The target was a Rieske protein from Cellvibrionaceae, or possibly one domain of it, from a family known for carrying a [2Fe-2S] iron-sulfur cluster.

Target sequence: MFHPLEKLHLLHEGYKRAFKVGHLHLLLIQSEGRTFLIENRCPHMDSPLGNGSVRQDIIRCPKHGIEFNLLTGKGSAPGCLAPLKIFTPAYEGNLIGIVL

The binder was a nanobody of 126 residues, numbered sequentially along its chain rather than by an antibody scheme.

Starting sequence: DVQLVESGGGLVQAGGSLRLSCAASGFTFSDYWMYWGRQAPGKGREWVSGIAPSGNTTAYASSVKGRFTISRDNAKNTLYLQMNNLKPEDTALYYCVKPKHPDSVFFDPEGRYSYWGQGTQVTVSS

Backbone model:
């Protein structure tokens, strides 16, 4: 089932907004010509990522400064951290969203 | 080199129709979202319509929904805009727009993360 998040023409460079769809916490990001949809939860301590800084393909968790690659979900910390969950956006009409 | 060449603009009376074409080259056309943008005199660039790589999903600005139809022919590397029931406020320079990245749905009016053609002029008289 398609769950809308935002209108396509409202995505602008620097867009970052949190959404909740059922139990799923999402972060929709537009940065440097790319669109990302990720879980709004840092795998390290489950803190929200919404206040984290985004540069290029990297988001930095505001709690402990751990960085994650937005394309792969891979974290910068040594060891066996679970990767950041990355979602593929879905589209209907002029809306971007997610199919669950 | 990415090239986007728009054609099909012209002068038309209100209520009339035009079909715009954009010939694309220098990239794998079928991998990308494609857009039409426009710029009316004295105004900023405006998103008009977008179409997914496969052509199965289309999106429209509210000002053109129901009157304009975006389409693509991936075998011919061509993007189209069918414009019906044209109004004077549709007068603008119309641009074919390609995002720089295949994973982008961002309409970038400043052109930092997108390629824009030279545009084709559409003028609608009352």
């Amino acid at each position: 089932m398609f769950h809308p998040l935002e209108k396509l023409h409202l995505l602008h460079e620097g867009y970052k907004r949190a959404f909740k769809v059922g139990h799923l916490h999402l972060l929709l990001i537009q940065s440097e010509g790319r669109t990302f949809l990720i879980e709004n939860r840092c795998p390290h301590m489950d803190s929200p990522l919404g206040n984290g800084s985004v540069r290029q393909d990297i988001i930095r968790c505001p709690k402990h400064g751990i960085e994650f690659n937005l394309l792969t979900g891979k974290g910068s910390a040594p060891g066996c951290l679970a990767p950041l969950k990355i979602f593929t956006p879905a589209y209907e009409g002029n809306l971007i969203g997610i199919v669950l | 080199d990415v090239q986007l060449v728009e054609s099909g603009g012209g002068l038309v009376q209100a209520g009339g129709s035009l079909r715009l074409s954009c010939a694309a080259s220098g990239f794998t056309f079928s991998d990308y979202w494609m857009y039409w943008g426009r710029q009316a005199p004295g105004k900023g660039r405006e998103w008009v319509s977008g179409i997914a790589p496969s052509g199965n999903t289309t999106a429209y600005a509210s000002s053109v929904k129901g009157r304009f139809t975006i389409s693509r022919d991936n075998a011919k590397n061509t993007l189209y805009l069918q414009m019906n029931n044209l109004k004077p406020e549709d007068t603008a320079l119309y641009y074919c727009v390609k995002p720089k990245h295949p994973d982008s749905v961002f309409f970038d009016p400043e052109g930092r993360y997108s390629y824009w053609g030279q545009g084709t002029q559409v003028t609608v008289s009352s």

The site on the target took in helical Leu8 and His9, strand residues Gln30, Arg34, Thr35, Tyr91 and Glu92, and loop residues Leu11, His12, Glu13, Glu32, Gly33, Gly93 and Asn94. Every structure and binding effect described here was inferred by computation, and none was measured. Each trial was made on the running best, which at first was the starting design.

Trial 1 changed the binder's tyrosine 113 to arginine, in CDR3. The starting design had no reliable placement on the target, so the tyrosine had no known partners. The variant ranked worse and was dropped. It could not be placed either, so no contacts explained the difference.

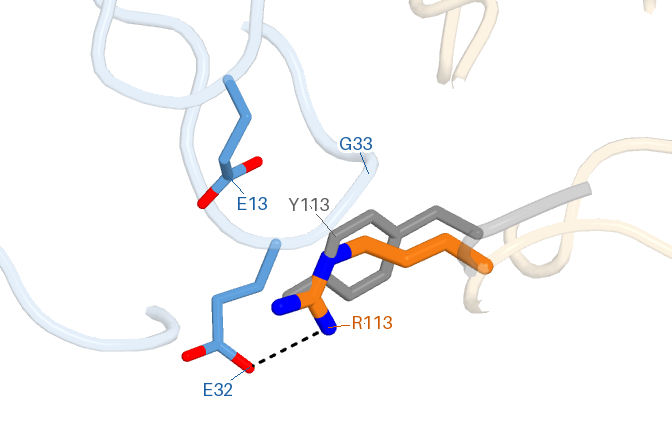
Tyrosine 113 to arginine near the target's Glu13, Glu32 and Gly33, with the old side chain gray, the new one orange and the target's residues blue. The close-ups each come from a single predicted structure, whose polar contacts are dashed; only those that persist from model to model count as bonds in the text.

Trial 2 took alanine 59 to tryptophan, in CDR2, again with no established contacts for the old residue. The ranking hardly moved, and the alanine stayed. A much larger side chain here had not been enough to settle the nanobody on the target.

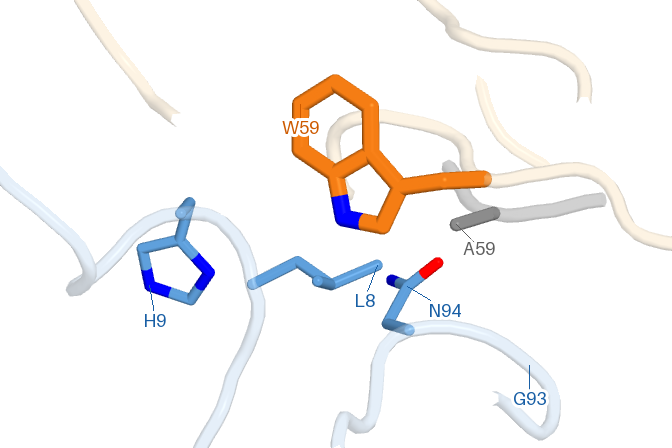
Alanine 59 to tryptophan, with the target's Leu8, His9, Gly93 and Asn94.

In trial 3 the edit was serine 104 to leucine, at a CDR3 position whose partners were likewise unknown. The leucine came out behind in the prediction and was discarded. It traded a small hydroxyl-bearing side chain for hydrophobic bulk, but with the placement still uncertain, the cause could not be traced.

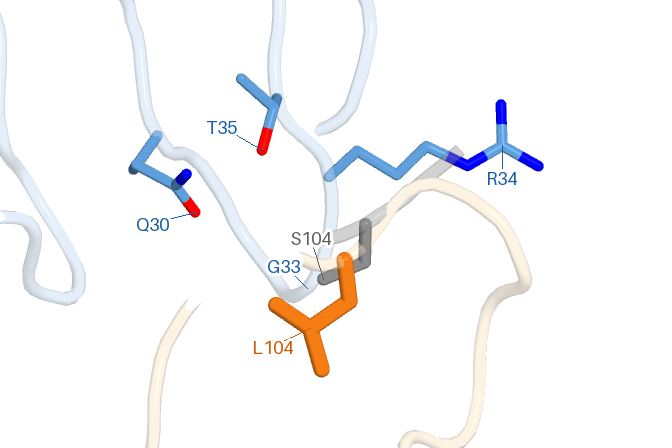
Serine 104 to leucine, with the target's Gln30, Gly33, Arg34 and Thr35.

Trial 4 moved next door, changing valine 105 to proline. The valine had no assignable contacts. This design ranked better and became the running best. The nanobody now had a credible position, with Pro105 lying against the target's Leu8, Thr35 and Tyr91. Proline restricts the backbone while offering a compact nonpolar ring, so it may have held CDR3 in a shape that suited this largely hydrophobic patch.

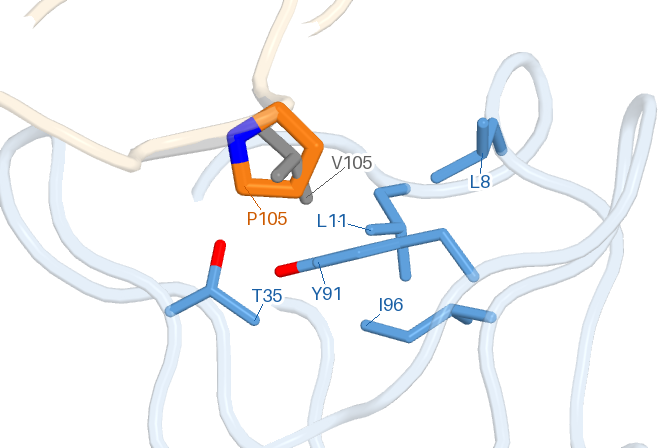
Valine 105 to proline, with the target's Leu8, Leu11, Thr35, Tyr91 and Ile96.

Trial 5 changed threonine 57 to phenylalanine, in CDR2, where the threonine rested on the target's Tyr91. The prediction was essentially level, and the edit was not kept. The ring touched Tyr91 and also reached Glu92 and Gly93. Perhaps those polar neighbors offered it little hydrophobic surface to bury, so wider contact brought no gain.

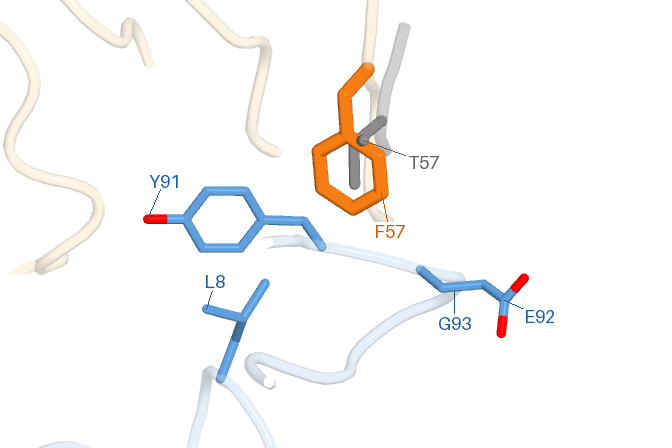
Threonine 57 to phenylalanine, with the target's Leu8, Tyr91, Glu92 and Gly93.

For trial 6, the edit was proline 105 to arginine, at the residue facing the target's Leu8, Thr35 and Tyr91. It was computed to be strongly unfavorable, and the proline remained. The model no longer placed the nanobody with confidence. A long, charged side chain probably fitted this patch poorly, and the backbone restraint that valine had also lacked was gone.

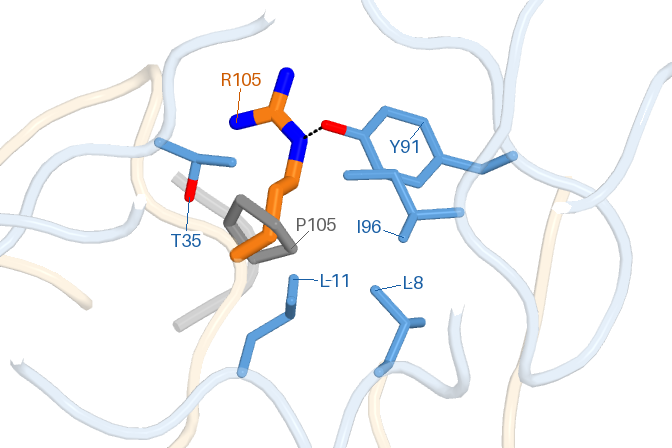
Proline 105 to arginine, with the target's Leu8, Leu11, Thr35, Tyr91 and Ile96.

Trial 7 took phenylalanine 106 to leucine. This CDR3 ring lay against the target's Leu11, His12, Glu13 and Gln30. The two designs ranked about the same, so the phenylalanine stayed. Leucine reached only His12 and Gln30, which suggested that a smaller, branched hydrophobe could supply enough of the packing at this stage.

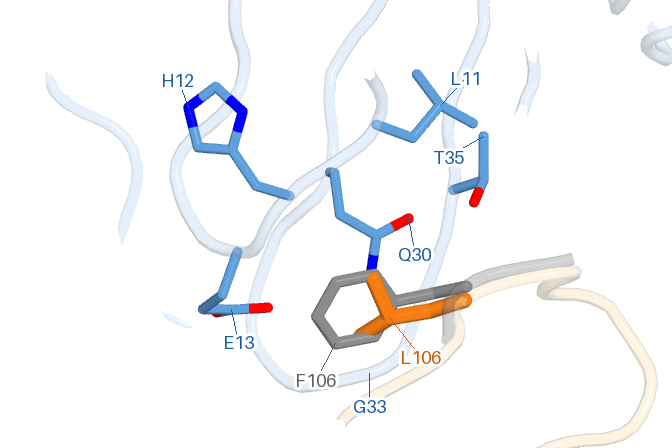
Phenylalanine 106 to leucine, with the target's Leu11, His12, Glu13, Gln30, Gly33 and Thr35.

Trial 8 turned to CDR1 and changed the binder's tryptophan 33 to glutamate. The tryptophan sat against the target's Leu8 and Tyr91. This variant fell far behind in the prediction and was dropped. No dependable binding position remained. The likely reason was that a broad aromatic face had given way to a charge, which is costly to bury against leucine and a tyrosine ring.

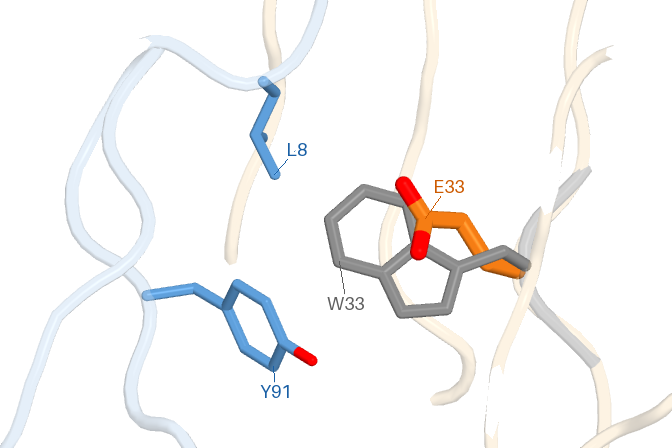
Tryptophan 33 to glutamate, with the variant laid onto the earlier design's pose beside the target's Leu8 and Tyr91.

In trial 9 the edit was histidine 101 to tyrosine, in CDR3. The histidine touched the target's Gly33 and Arg34 and made a hydrogen bond to Arg34. The modelled interface improved, and Tyr101 joined Pro105 in the running best. The tyrosine kept both partners without the hydrogen bond, while the binder's Phe106 gained contact with Gly33. A larger ring may have covered the glycine and the long arginine side chain well enough to outweigh the lost bond.

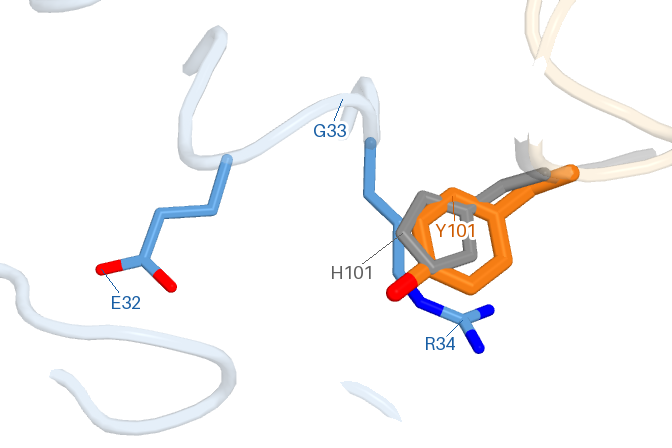
Histidine 101 to tyrosine, with the target's Glu32, Gly33 and Arg34.

Trial 10 repeated tyrosine 113 to arginine, now in a design where the tyrosine lay across the target's Glu13, Glu32 and Gly33. The edit was predicted to weaken binding greatly and was set aside. The nanobody lost its well-defined placement. Nearby glutamates might seem to invite a positive charge, but exposed charges are already well solvated by water, and the ring's packing apparently mattered more.

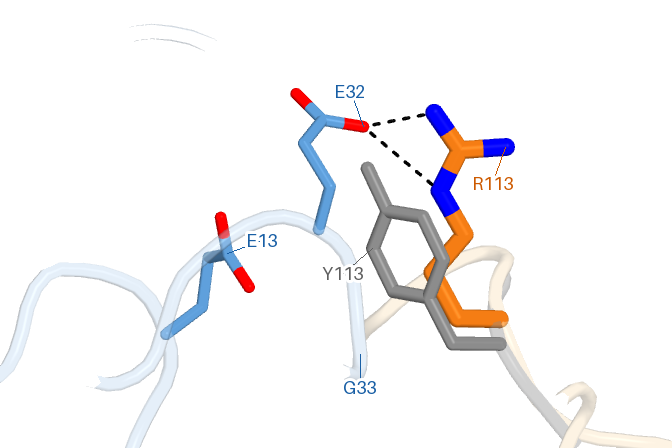
Tyrosine 113 to arginine, with the target's Glu13, Glu32 and Gly33.

Trial 11 changed phenylalanine 106 to arginine. By then the ring touched the target's Leu11, His12, Glu13, Gln30 and Gly33. The result ranked far worse, leaving the running best unchanged. The complex again became uncertain. Since leucine had been tolerated, the trouble probably lay in arginine's charge and flexibility more than in the loss of aromaticity alone.

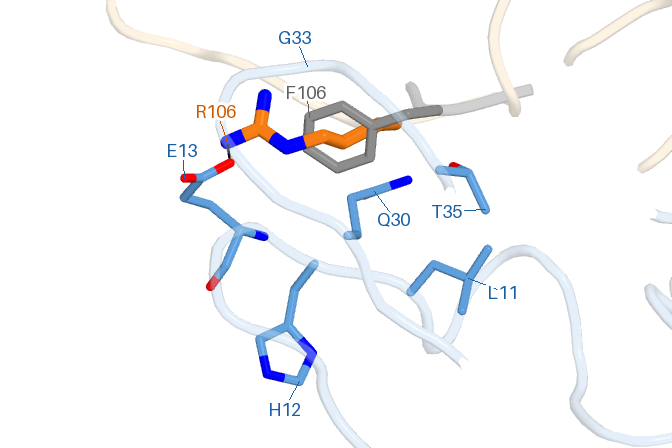
Phenylalanine 106 to arginine, with the target's Leu11, His12, Glu13, Gln30, Gly33 and Thr35.

Trial 12 took tyrosine 113 to tryptophan, replacing the ring that met the target's Glu13, Glu32 and Gly33. The edit was computed to be roughly neutral and was not adopted. Tryptophan held on to Glu32 and Gly33 but not Glu13. One flat aromatic face seemed able to stand in for another.

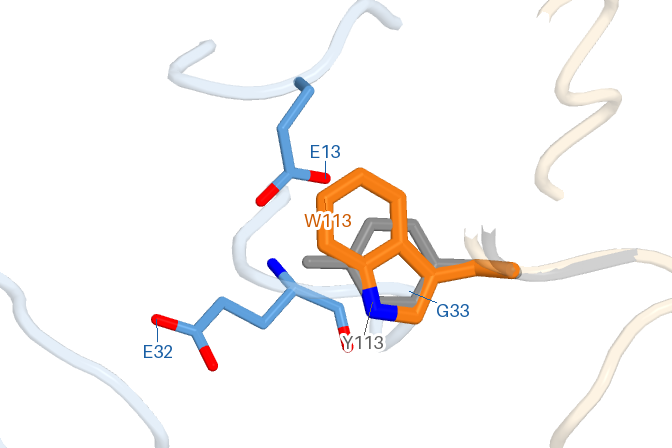
Tyrosine 113 to tryptophan, with the target's Glu13, Glu32 and Gly33.

Trial 13 changed the same tyrosine 113 to leucine, starting from the same contacts with the target's Glu13, Glu32 and Gly33. The modelled interface deteriorated, and the tyrosine was retained. Yet leucine touched all the same residues, and the binder's Arg112 even gained a salt bridge to Glu32, so the contacts did not explain the loss. Taken with the arginine and tryptophan results, it suggested a preference for a flat ring, which can lie close over a glycine.

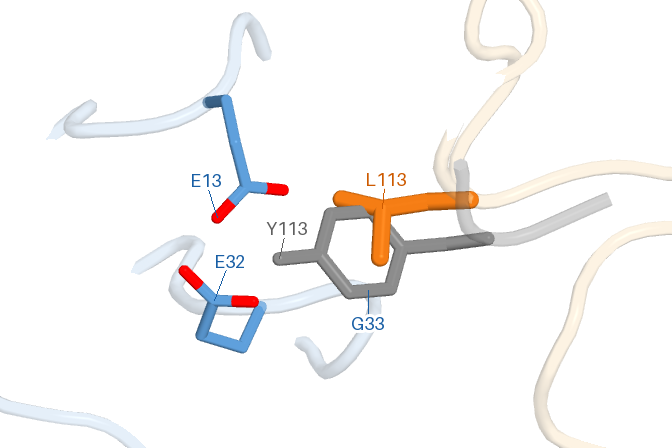
Tyrosine 113 to leucine, with the target's Glu13, Glu32 and Gly33.

In trial 14 the edit was alanine 59 to threonine, where the alanine now touched the target's Asn94. The threonine came out ahead in the prediction and was carried forward. It still touched Asn94, with no new hydrogen bond, and the binder's Thr57 lost a contact with Glu92. A little more volume may have fitted the asparagine more snugly, though the contacts gave no clear reason. The earlier tryptophan, tried before the nanobody had a settled position, said little about the best size here.

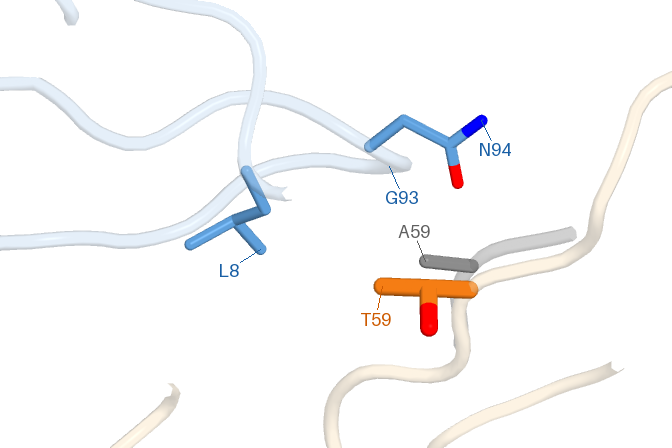
Alanine 59 to threonine, with the target's Leu8, Gly93 and Asn94.

Trial 15 combined three edits in CDR3: phenylalanine 106 to tyrosine, glutamate 110 to glycine and tyrosine 113 to tryptophan. Phe106 touched the target's Leu11, His12, Glu13 and Gln30, Glu110 had no lasting contact, and Tyr113 lay on Glu13, Glu32 and Gly33. Together they were predicted to strengthen binding, and all three entered the running best.

Tyr106 kept the phenylalanine's partners and added a hydrogen bond to the backbone of Glu13. Trp113 covered the same residues as the tyrosine had, and Gly110 stayed clear of the target. The new bond was a plausible contributor, but so was a change in the loop's flexibility or charge from the glycine. Tryptophan alone had been neutral in an earlier design, and no single edit could be given the credit.

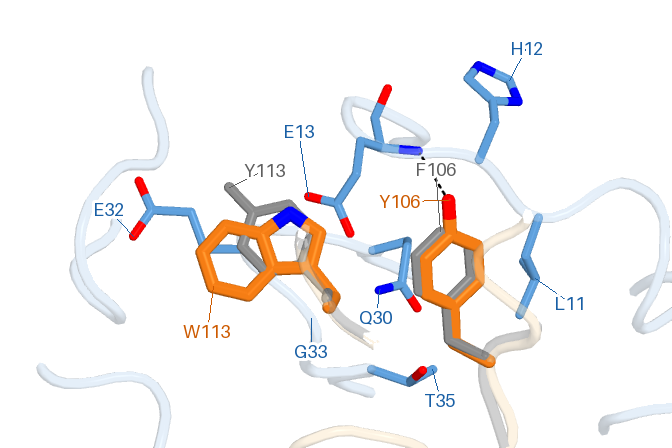
Phenylalanine 106 to tyrosine and tyrosine 113 to tryptophan, with the target's Leu11, His12, Glu13, Gln30, Glu32, Gly33 and Thr35.

Trial 16 changed aspartate 31 to asparagine, at a CDR1 position with no steady hold on the target. The ranking stayed much as it was, and so did the running best. Asparagine made no steady contact either, so the charge was probably too far from the interface to matter.

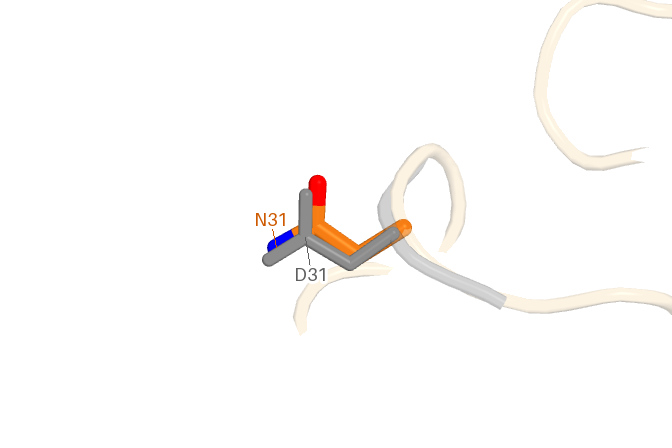
Aspartate 31 to asparagine, with no target residue close enough to be drawn.

Trial 17 took tyrosine 106 to arginine. The tyrosine pressed against the target's Leu11, His12, Glu13 and Gln30 and was hydrogen-bonded to the Glu13 backbone. The modelled interface deteriorated sharply, and the edit was dropped. As before with arginine here, the nanobody could not be reliably placed. An ability to donate hydrogen bonds apparently did not make up for putting a flexible, charged chain where a ring had been.

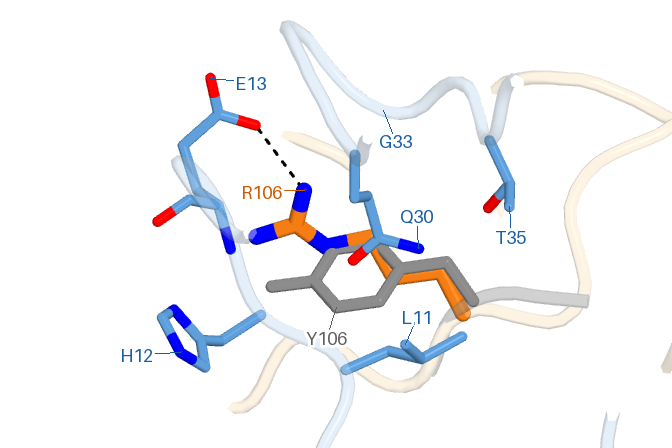
Tyrosine 106 to arginine, with the target's Leu11, His12, Glu13, Gln30, Gly33 and Thr35.

Trial 18 changed tyrosine 106 to methionine, starting from that same packing and backbone hydrogen bond. It ranked far worse, and the tyrosine stayed. Methionine touched the target's His12, Glu13 and Gln30 but lost Leu11 and the hydrogen bond. Leucine had also missed Leu11 without penalty, though it was compared with phenylalanine in an earlier design. The lost bond and methionine's greater flexibility were therefore the likelier causes.

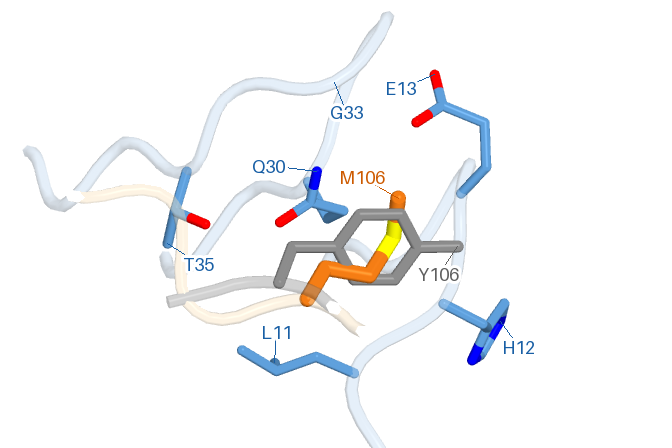
Tyrosine 106 to methionine, with the target's Leu11, His12, Glu13, Gln30, Gly33 and Thr35.

The best design overall was the one from trial 15, carrying Thr59, Tyr101, Pro105, Tyr106, Gly110 and Trp113. It ranked far better than the start, and its interface was predicted with confidence.

Final sequence: DVQLVESGGGLVQAGGSLRLSCAASGFTFSDYWMYWGRQAPGKGREWVSGIAPSGNTTTYASSVKGRFTISRDNAKNTLYLQMNNLKPEDTALYYCVKPKYPDSPYFDPGGRWSYWGQGTQVTVSS

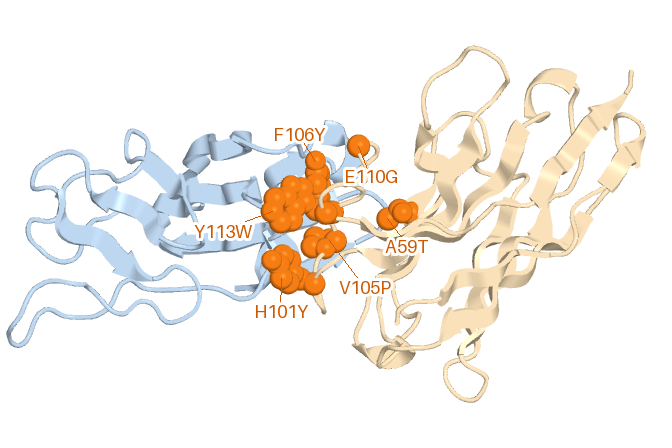
The whole final complex, with the target pale blue, the binder pale orange and the side chains that differ from the start as orange spheres.

What the predictions favored against this target was close packing by rings, mostly from CDR3. The binder did best with proline at 105, against the target's Leu8, Thr35 and Tyr91, and tyrosine at 106, lying on Leu11, His12, Glu13 and Gln30 and bonding to the Glu13 backbone. Tyrosine was preferred at 101, over the target's Gly33 and Arg34, and either tyrosine or tryptophan at 113, over Glu13, Glu32 and Gly33. Between them, the binder's small Ser104 made a hydrogen bond to the Gly33 backbone in the final model, which may explain why leucine had fared worse there.

Outside CDR3, the predictions favored keeping the binder's Trp33 against the target's Tyr91 and placing threonine at 59 beside Asn94. The binder's Thr57 also touched Tyr91 and gained nothing from a larger side chain. In the framework, Trp47 rested on the target's His9 and the Tyr60 backbone bonded to Asn94, though neither was varied. The predictions ran most strongly against charge at the packing positions, meaning glutamate at 33 or arginine at 105, 106 or 113, even with target glutamates close by. They also disfavored giving up the ring at 113 for leucine, or the tyrosine at 106 for methionine.